# Sequence changes in a minibinder against YaaA

The target was the S4 domain-containing protein YaaA from a Bacillota bacterium.

Target sequence: MSKEVKNIIIHTDYITLGQLLKFADVVMEGGEAKAYLASSKILVNGIEENRRGKKIRSGDTIELPEMVIQISHQ

Starting binder: NIYKEKYGKNLKFKNKSAARKMIKEIEKEFKRLKKAGKVTEEIRDIFGDAIHKIGRKNGIPDKEFQPLLIYIDQ

Predicted starting complex, target first:
């Protein structure tokens, strides 16, 4: 059974991984983002990442336990 | 933390103009704190969460407040 794919449009050169989790409705607040990253396996373009300050750009793919997020720019 | 009380209230406004005004006031206060060297991780979370919640709860397009959220994380 495949994971859900969610498309997130960013309007800046990048957003941070912590901001992305909020925009994707995975967490509601920055403190939740910190806890989520500490307790979950997150892949950015196939590479494990746990820093909420990681810069996420158009074309990036973020894999979470519950979904895959694909990033585009408007 | 006085900002948690101040910005932790109901963040739904009567119209988008009122919500945009509040976002601008939050931006102004953040800039004041940054100039004074008083920005902490907790301050970034409180201010970022407030702006994100106000934007989303009042139907402000993401493109209007995403740049501010990036600024706050710097």
């Amino acid at each position: 059974m495949s994971k859900e794919v969610k498309n997130i449009i960013i309007h800046t050169d990048y957003i941070t991984l912590g901001q992305l989790l909020k925009f994707a409705d995975v967490v509601m607040e920055g403190g939740e983002a910190k806890a989520y990253l500490a307790s979950s396996k997150i892949l950015v373009n196939g590479i494990e990442e746990n820093r909420r300050g990681k810069k996420i750009r158009s074309g990036d793919t973020i894999e979470l336990p519950e979904m895959v997020i694909q990033i585009s720019h408007q | 933390n006085i900002y948690k009380e101040k910005y932790g209230k109901n963040l739904k406004f009567k119209n988008k103009s009122a919500a945009r005004k509040m976002i601008k006031e939050i931006e102004k206060e953040f800039k004041r704190l940054k100039k004074a060297g008083k920005v902490t991780e907790e301050i970034r979370d409180i201010f970022g969460d407030a702006i994100h919640k106000i934007g989303r709860k009042n139907g402000i397009p993401d493109k209007e407040f995403q740049p501010l959220l990036i600024y706050i994380d710097q």

All structures and binding changes here were predicted by computer, not measured.

## 1. L69Y

Here is what L69Y did to the binder: it sharply lowered predicted affinity. In binder helix 4, L69 had packed against target F23. Tyrosine kept that contact and also reached target Q19, so the contacts alone did not explain the loss. The starting design was kept.

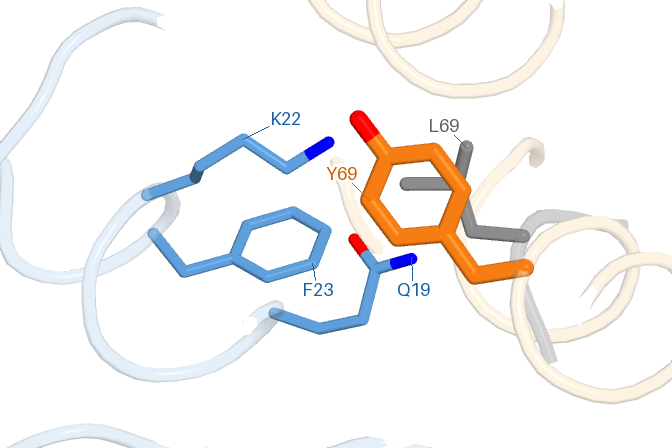
L69Y beside target Q19, K22 and F23, with the old side chain gray, the new one orange and target residues blue. The close-ups each come from a single predicted structure, whose polar contacts are dashed; only those that persist from model to model count as bonds in the text.

## 2. Q66M

I read Q66M as a gain in predicted binding. In helix 4, glutamine had hydrogen-bonded to the backbone of target H11 and rested on F23. Methionine gave up the bond but packed against target I10, H11, T12, I15 and F23. A flexible, nonpolar chain probably suited this largely hydrophobic patch better than an amide. Q66M was carried forward.

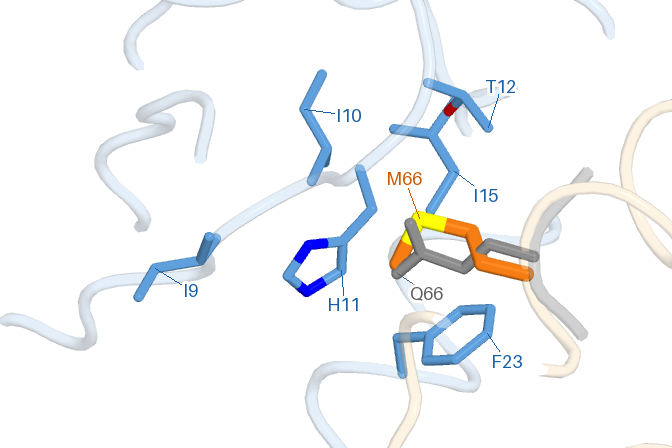
Q66M with target I9, I10, H11, T12, I15 and F23.

## 3. D49A

According to the prediction, the D49A mutant bound far worse than the best design so far. D49, in helix 3, had formed a salt bridge with target K22 and a hydrogen bond to the G30 backbone, despite lying against the like-charged E29. Alanine could supply neither bond, and the mutant could not be placed reliably on the target. The carboxylate was probably an anchor, and it stayed.

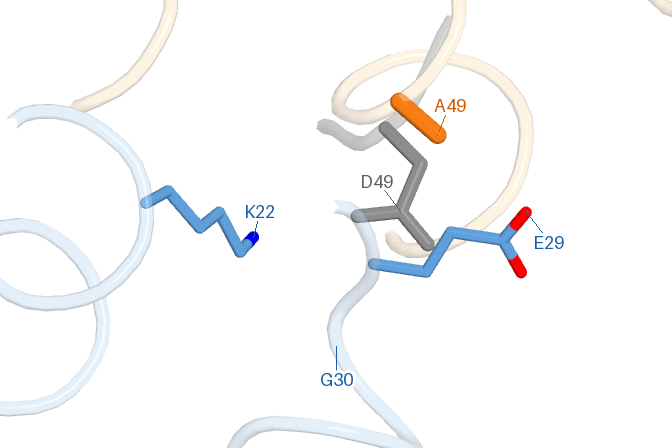
D49A with target K22, E29 and G30.

## 4. D62E

D62E left predicted affinity about where it was. Both acids packed against target F23 from helix 4, although binder R56 lost its packing on that ring in the mutant. The longer side chain found no new partner, and D62 was retained.

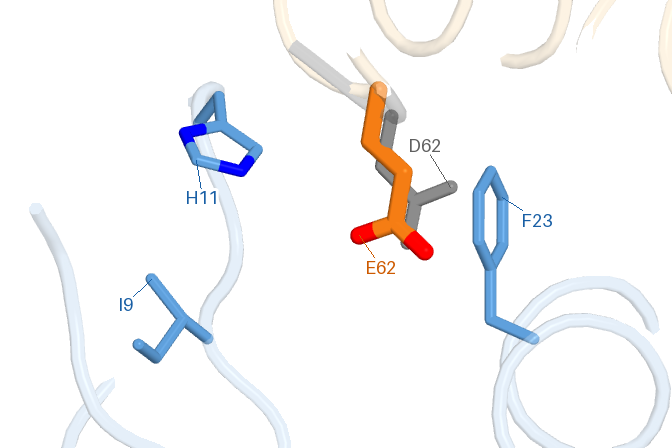
D62E with target I9, H11 and F23.

## 5. K63I/Q74L

K63I/Q74L amounted to a large loss in modelled binding. In helix 4, isoleucine lay against target H11 as lysine had. At the binder's C-terminus, leucine only grazed target Y14, to which glutamine had hydrogen-bonded. Losing that bond may have mattered, but neither change was tested alone. Both were dropped.

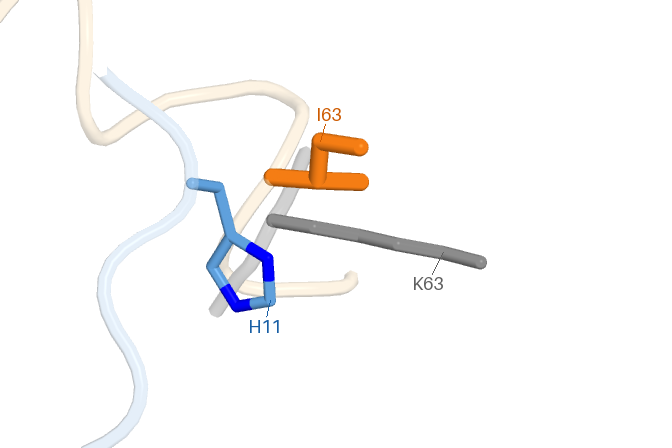
K63I with target H11.

## 6. D45K/M66K

The D45K/M66K mutant was predicted to bind much more weakly than the best design so far, and it had no dependable bound arrangement. D45, in helix 3, had formed a salt bridge with target R52, which a lysine would be expected to repel. M66K put a charge where methionine had packed between target I10 and F23. Either could have been responsible, and neither was kept.

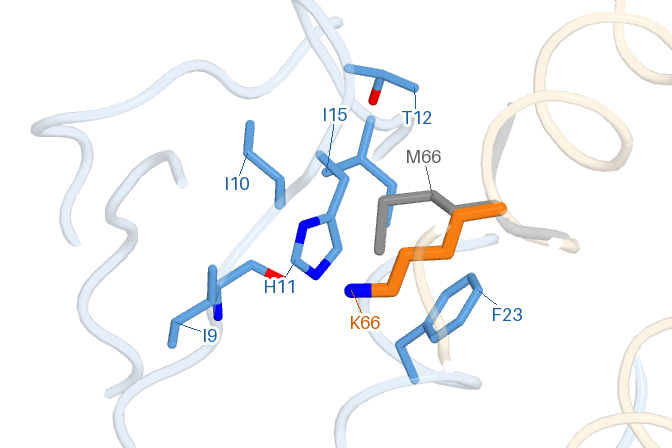
M66K laid onto the earlier design's pose, with target I9, I10, H11, T12, I15 and F23.

## 7. L69Y

Tried again with M66 in place, L69Y cut predicted affinity steeply. Residue 69 now packed against target Q19 and K22 instead of F23, with a backbone hydrogen bond to Q19. Binder H52 lost its packing on K22, and binder D73 lost its hydrogen bond to Q19. The bulky ring may have crowded its neighbours, and leucine stayed.

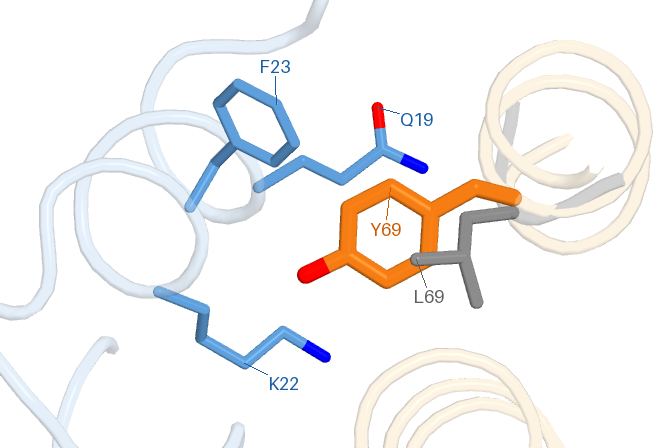
L69Y with target Q19, K22 and F23.

## 8. R56K

As I saw it, R56K was a step up in computed binding. From helix 3, arginine had packed on target F23, hydrogen-bonded to its backbone and formed a salt bridge with target D25. Lysine kept only the packing. The contacts did not explain the gain, though they suggested those polar bonds were dispensable. R56K was carried forward.

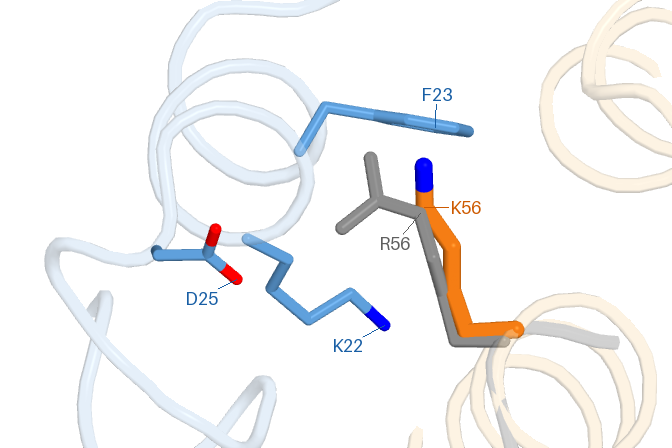
R56K with target K22, F23 and D25.

## 9. H52R

The prediction put H52R far below the best design so far. In helix 3, histidine had packed against target K22 and F23. Arginine did too, adding a hydrogen bond to the target M28 backbone, but it brought a positive charge close to K22. Binder K53 also lost its packing on target E29. Repulsion plausibly outweighed the new bond, and the change was dropped.

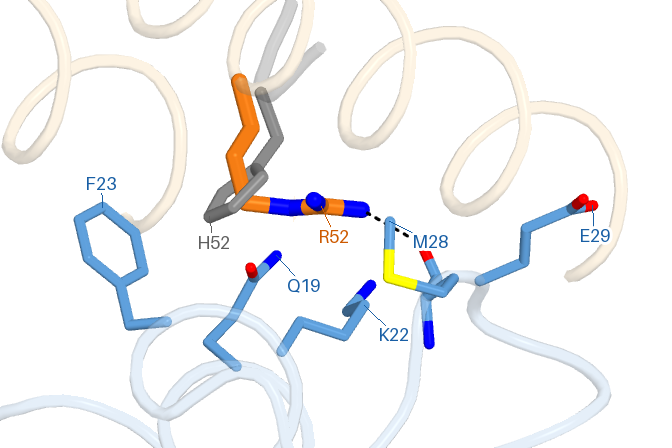
H52R with target Q19, K22, F23, M28 and E29.

## 10. M66R

M66R greatly reduced predicted affinity, leaving no reliable model of the complex. Methionine had nestled against target I10, H11, T12 and F23. Arginine's bulky, charged tip was probably costly to bury there, which suggested that lysine at this position had contributed to the loss in mutant 6. M66 stayed.

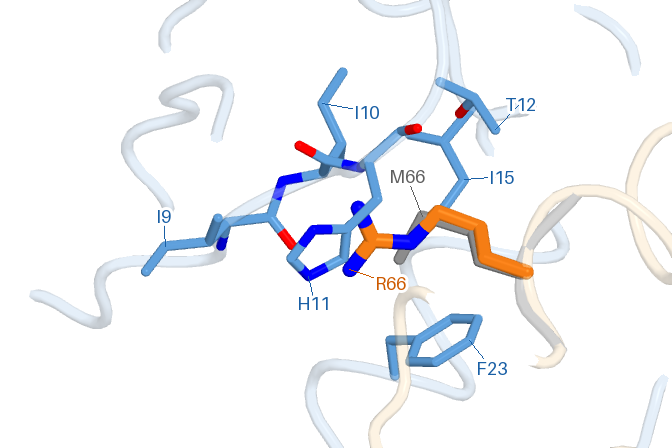
M66R laid onto the earlier design's pose, with target I9, I10, H11, T12, I15 and F23.

## 11. D49L/M66R

I took D49L/M66R as a heavy loss for predicted binding, again with no trustworthy placement on the target. Leucine could not reproduce D49's bonds to target K22 and G30, while arginine replaced the well-packed methionine. M66R alone had already caused such a loss, so the effect of D49L could not be judged. Neither was kept.

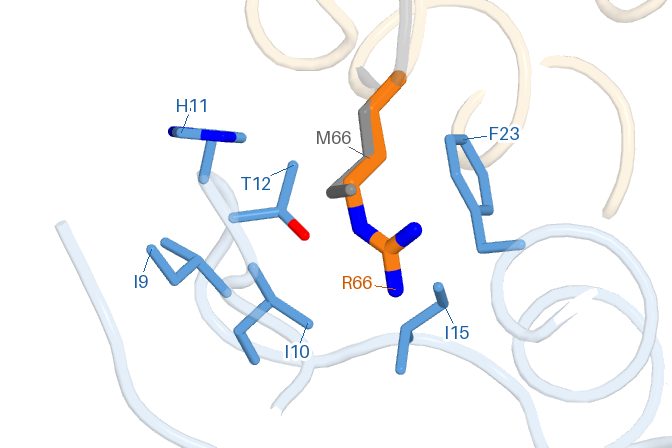
M66R from the double mutant, laid onto the earlier design's pose, with target I9, I10, H11, T12, I15 and F23.

## 12. L69M

By the prediction, L69M bound far less well than the best design so far. Methionine packed on target F23 as leucine had, and binder I70 gained contact with target Q19, so the contacts offered no explanation. Taken with the tyrosine mutants, this hinted that leucine's compact, branched shape mattered. L69 was retained.

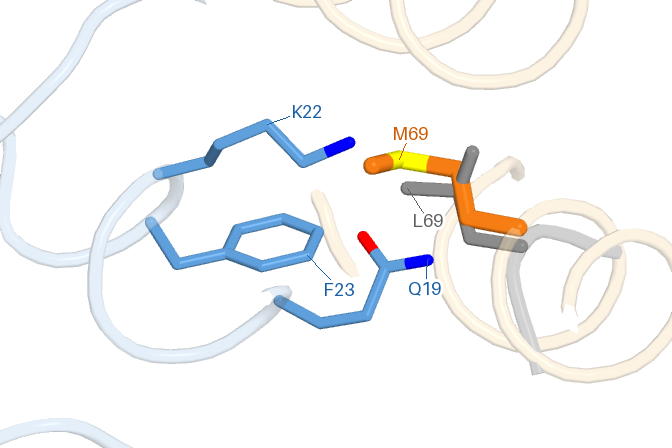
L69M with target Q19, K22 and F23.

## 13. H52N

H52N brought a large drop in expected affinity. Asparagine hydrogen-bonded to the target K22 backbone but gave up histidine's packing on K22 and F23. Binder K56 gained bonds to target D25 and the F23 backbone, while binder K53, M66 and L69 lost packing on target E29, T12 and F23, respectively. The small amide seemed a poor substitute for a ring, and it was dropped.

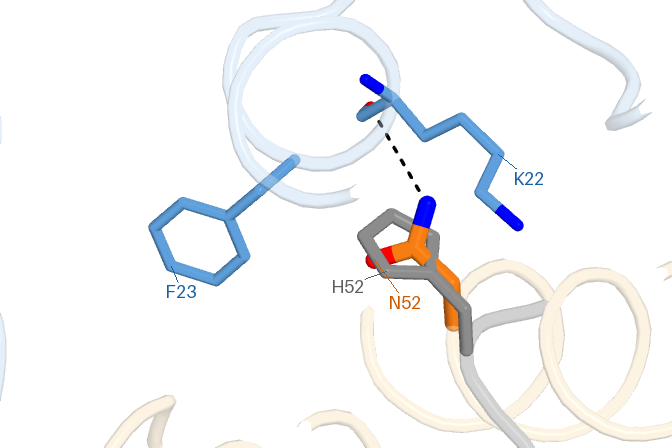
H52N with target K22 and F23.

## 14. G48D/H52F

To my reading, G48D/H52F was a gain for modelled binding. In helix 3, G48 had scarcely reached target K22, whereas aspartate formed a salt bridge with it and a hydrogen bond to target Q19. Phenylalanine preserved histidine's packing on K22 and F23 with a more hydrophobic ring.

Elsewhere, binder L69 gained a backbone hydrogen bond to Q19, binder D73 traded its bonds to target T16 and Q19 for one to Y14, and binder D45 lost its packing on target G30. Both changes made chemical sense, but their effects were not separated. They were carried forward together.

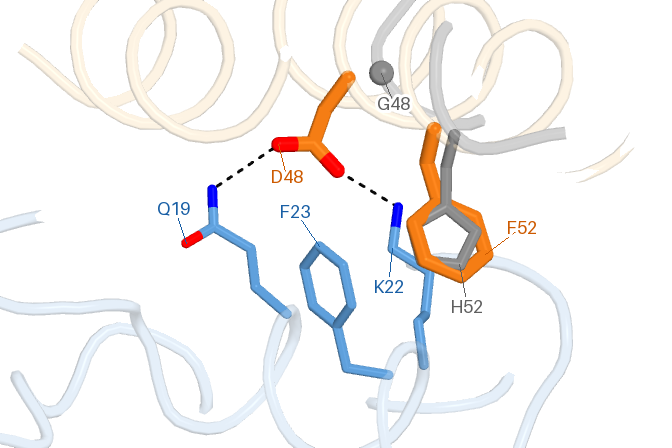
G48D/H52F with target Q19, K22 and F23.

## 15. I70Y

The I70Y mutant was predicted to bind about as well as the best design so far. In helix 4, isoleucine had packed against target T12, Y14 and I15, and tyrosine exchanged the I15 contact for D13. Binder Q74 gained a hydrogen bond to Y14, while binder M66 lost contact with T12. These shifts may have cancelled out, and I70 stayed.

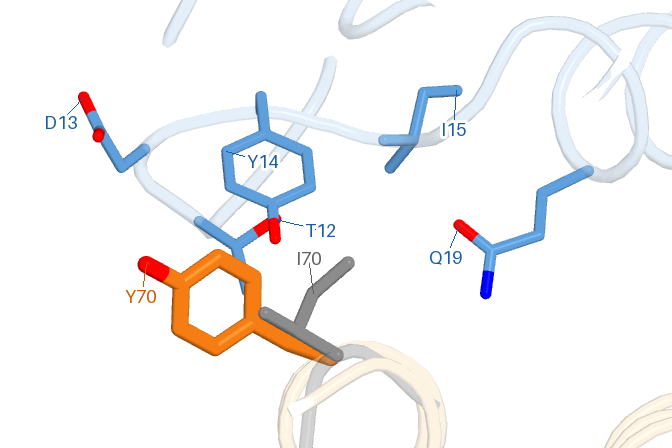
I70Y with target T12, D13, Y14, I15 and Q19.

## 16. P67F

P67F weakened predicted binding severely. Proline had packed on target T12 from helix 4. Phenylalanine touched both T12 and H11, and binder D73 switched its hydrogen bond from target Y14 to Q19. The contacts did not clearly account for the loss, though proline may have helped set the shape of the helix. The change was dropped.

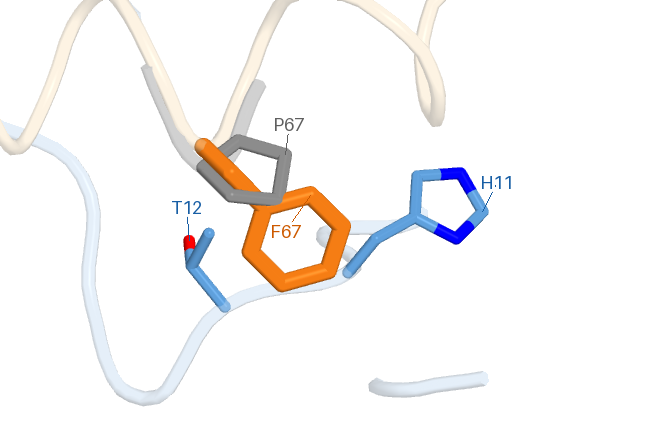
P67F with target H11 and T12.

## What the predictions favored

The best design overall was mutant 14, carrying G48D/H52F/R56K/Q66M. It had a confidently modelled interface and was predicted to bind far better than the starting binder.

Final binder: NIYKEKYGKNLKFKNKSAARKMIKEIEKEFKRLKKAGKVTEEIRDIFDDAIFKIGKKNGIPDKEFMPLLIYIDQ

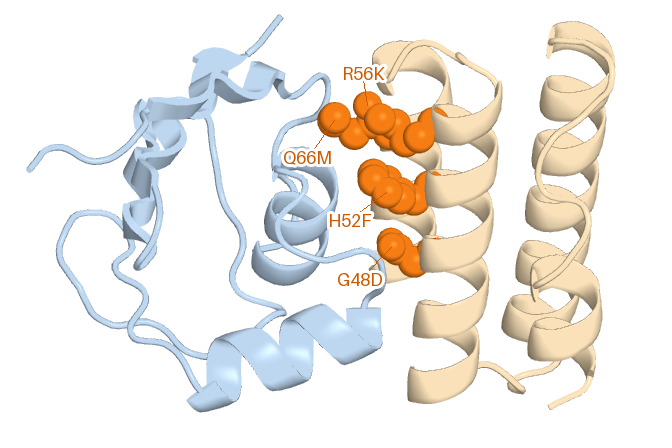
The final complex, with the target pale blue, the binder pale orange and side chains that differ from the start as orange spheres.

The predictions favored nonpolar packing around target F23, supplied by binder F52, F65, M66 and L69. Position 66 did best with methionine, which also reached target I10 and I15. Position 69 preferred leucine, and position 52 was best served by a ring. Along the neighbouring target loop, proline was favored over phenylalanine at binder 67, while 70 accepted isoleucine or tyrosine.

Helix 3 supplied complementary charges: binder D48 and D49 paired with target K22, binder D45 with target R52, and binder K53 with target E29. Of these, only D49 was tested alone. Lysine was favored over arginine at binder 56, and either acid served at 62.

The predictions argued against positive charge at binder 52 or 66, asparagine at 52, removing the acid at 49, and tyrosine or methionine at 69. Added contacts alone were a poor guide to predicted binding.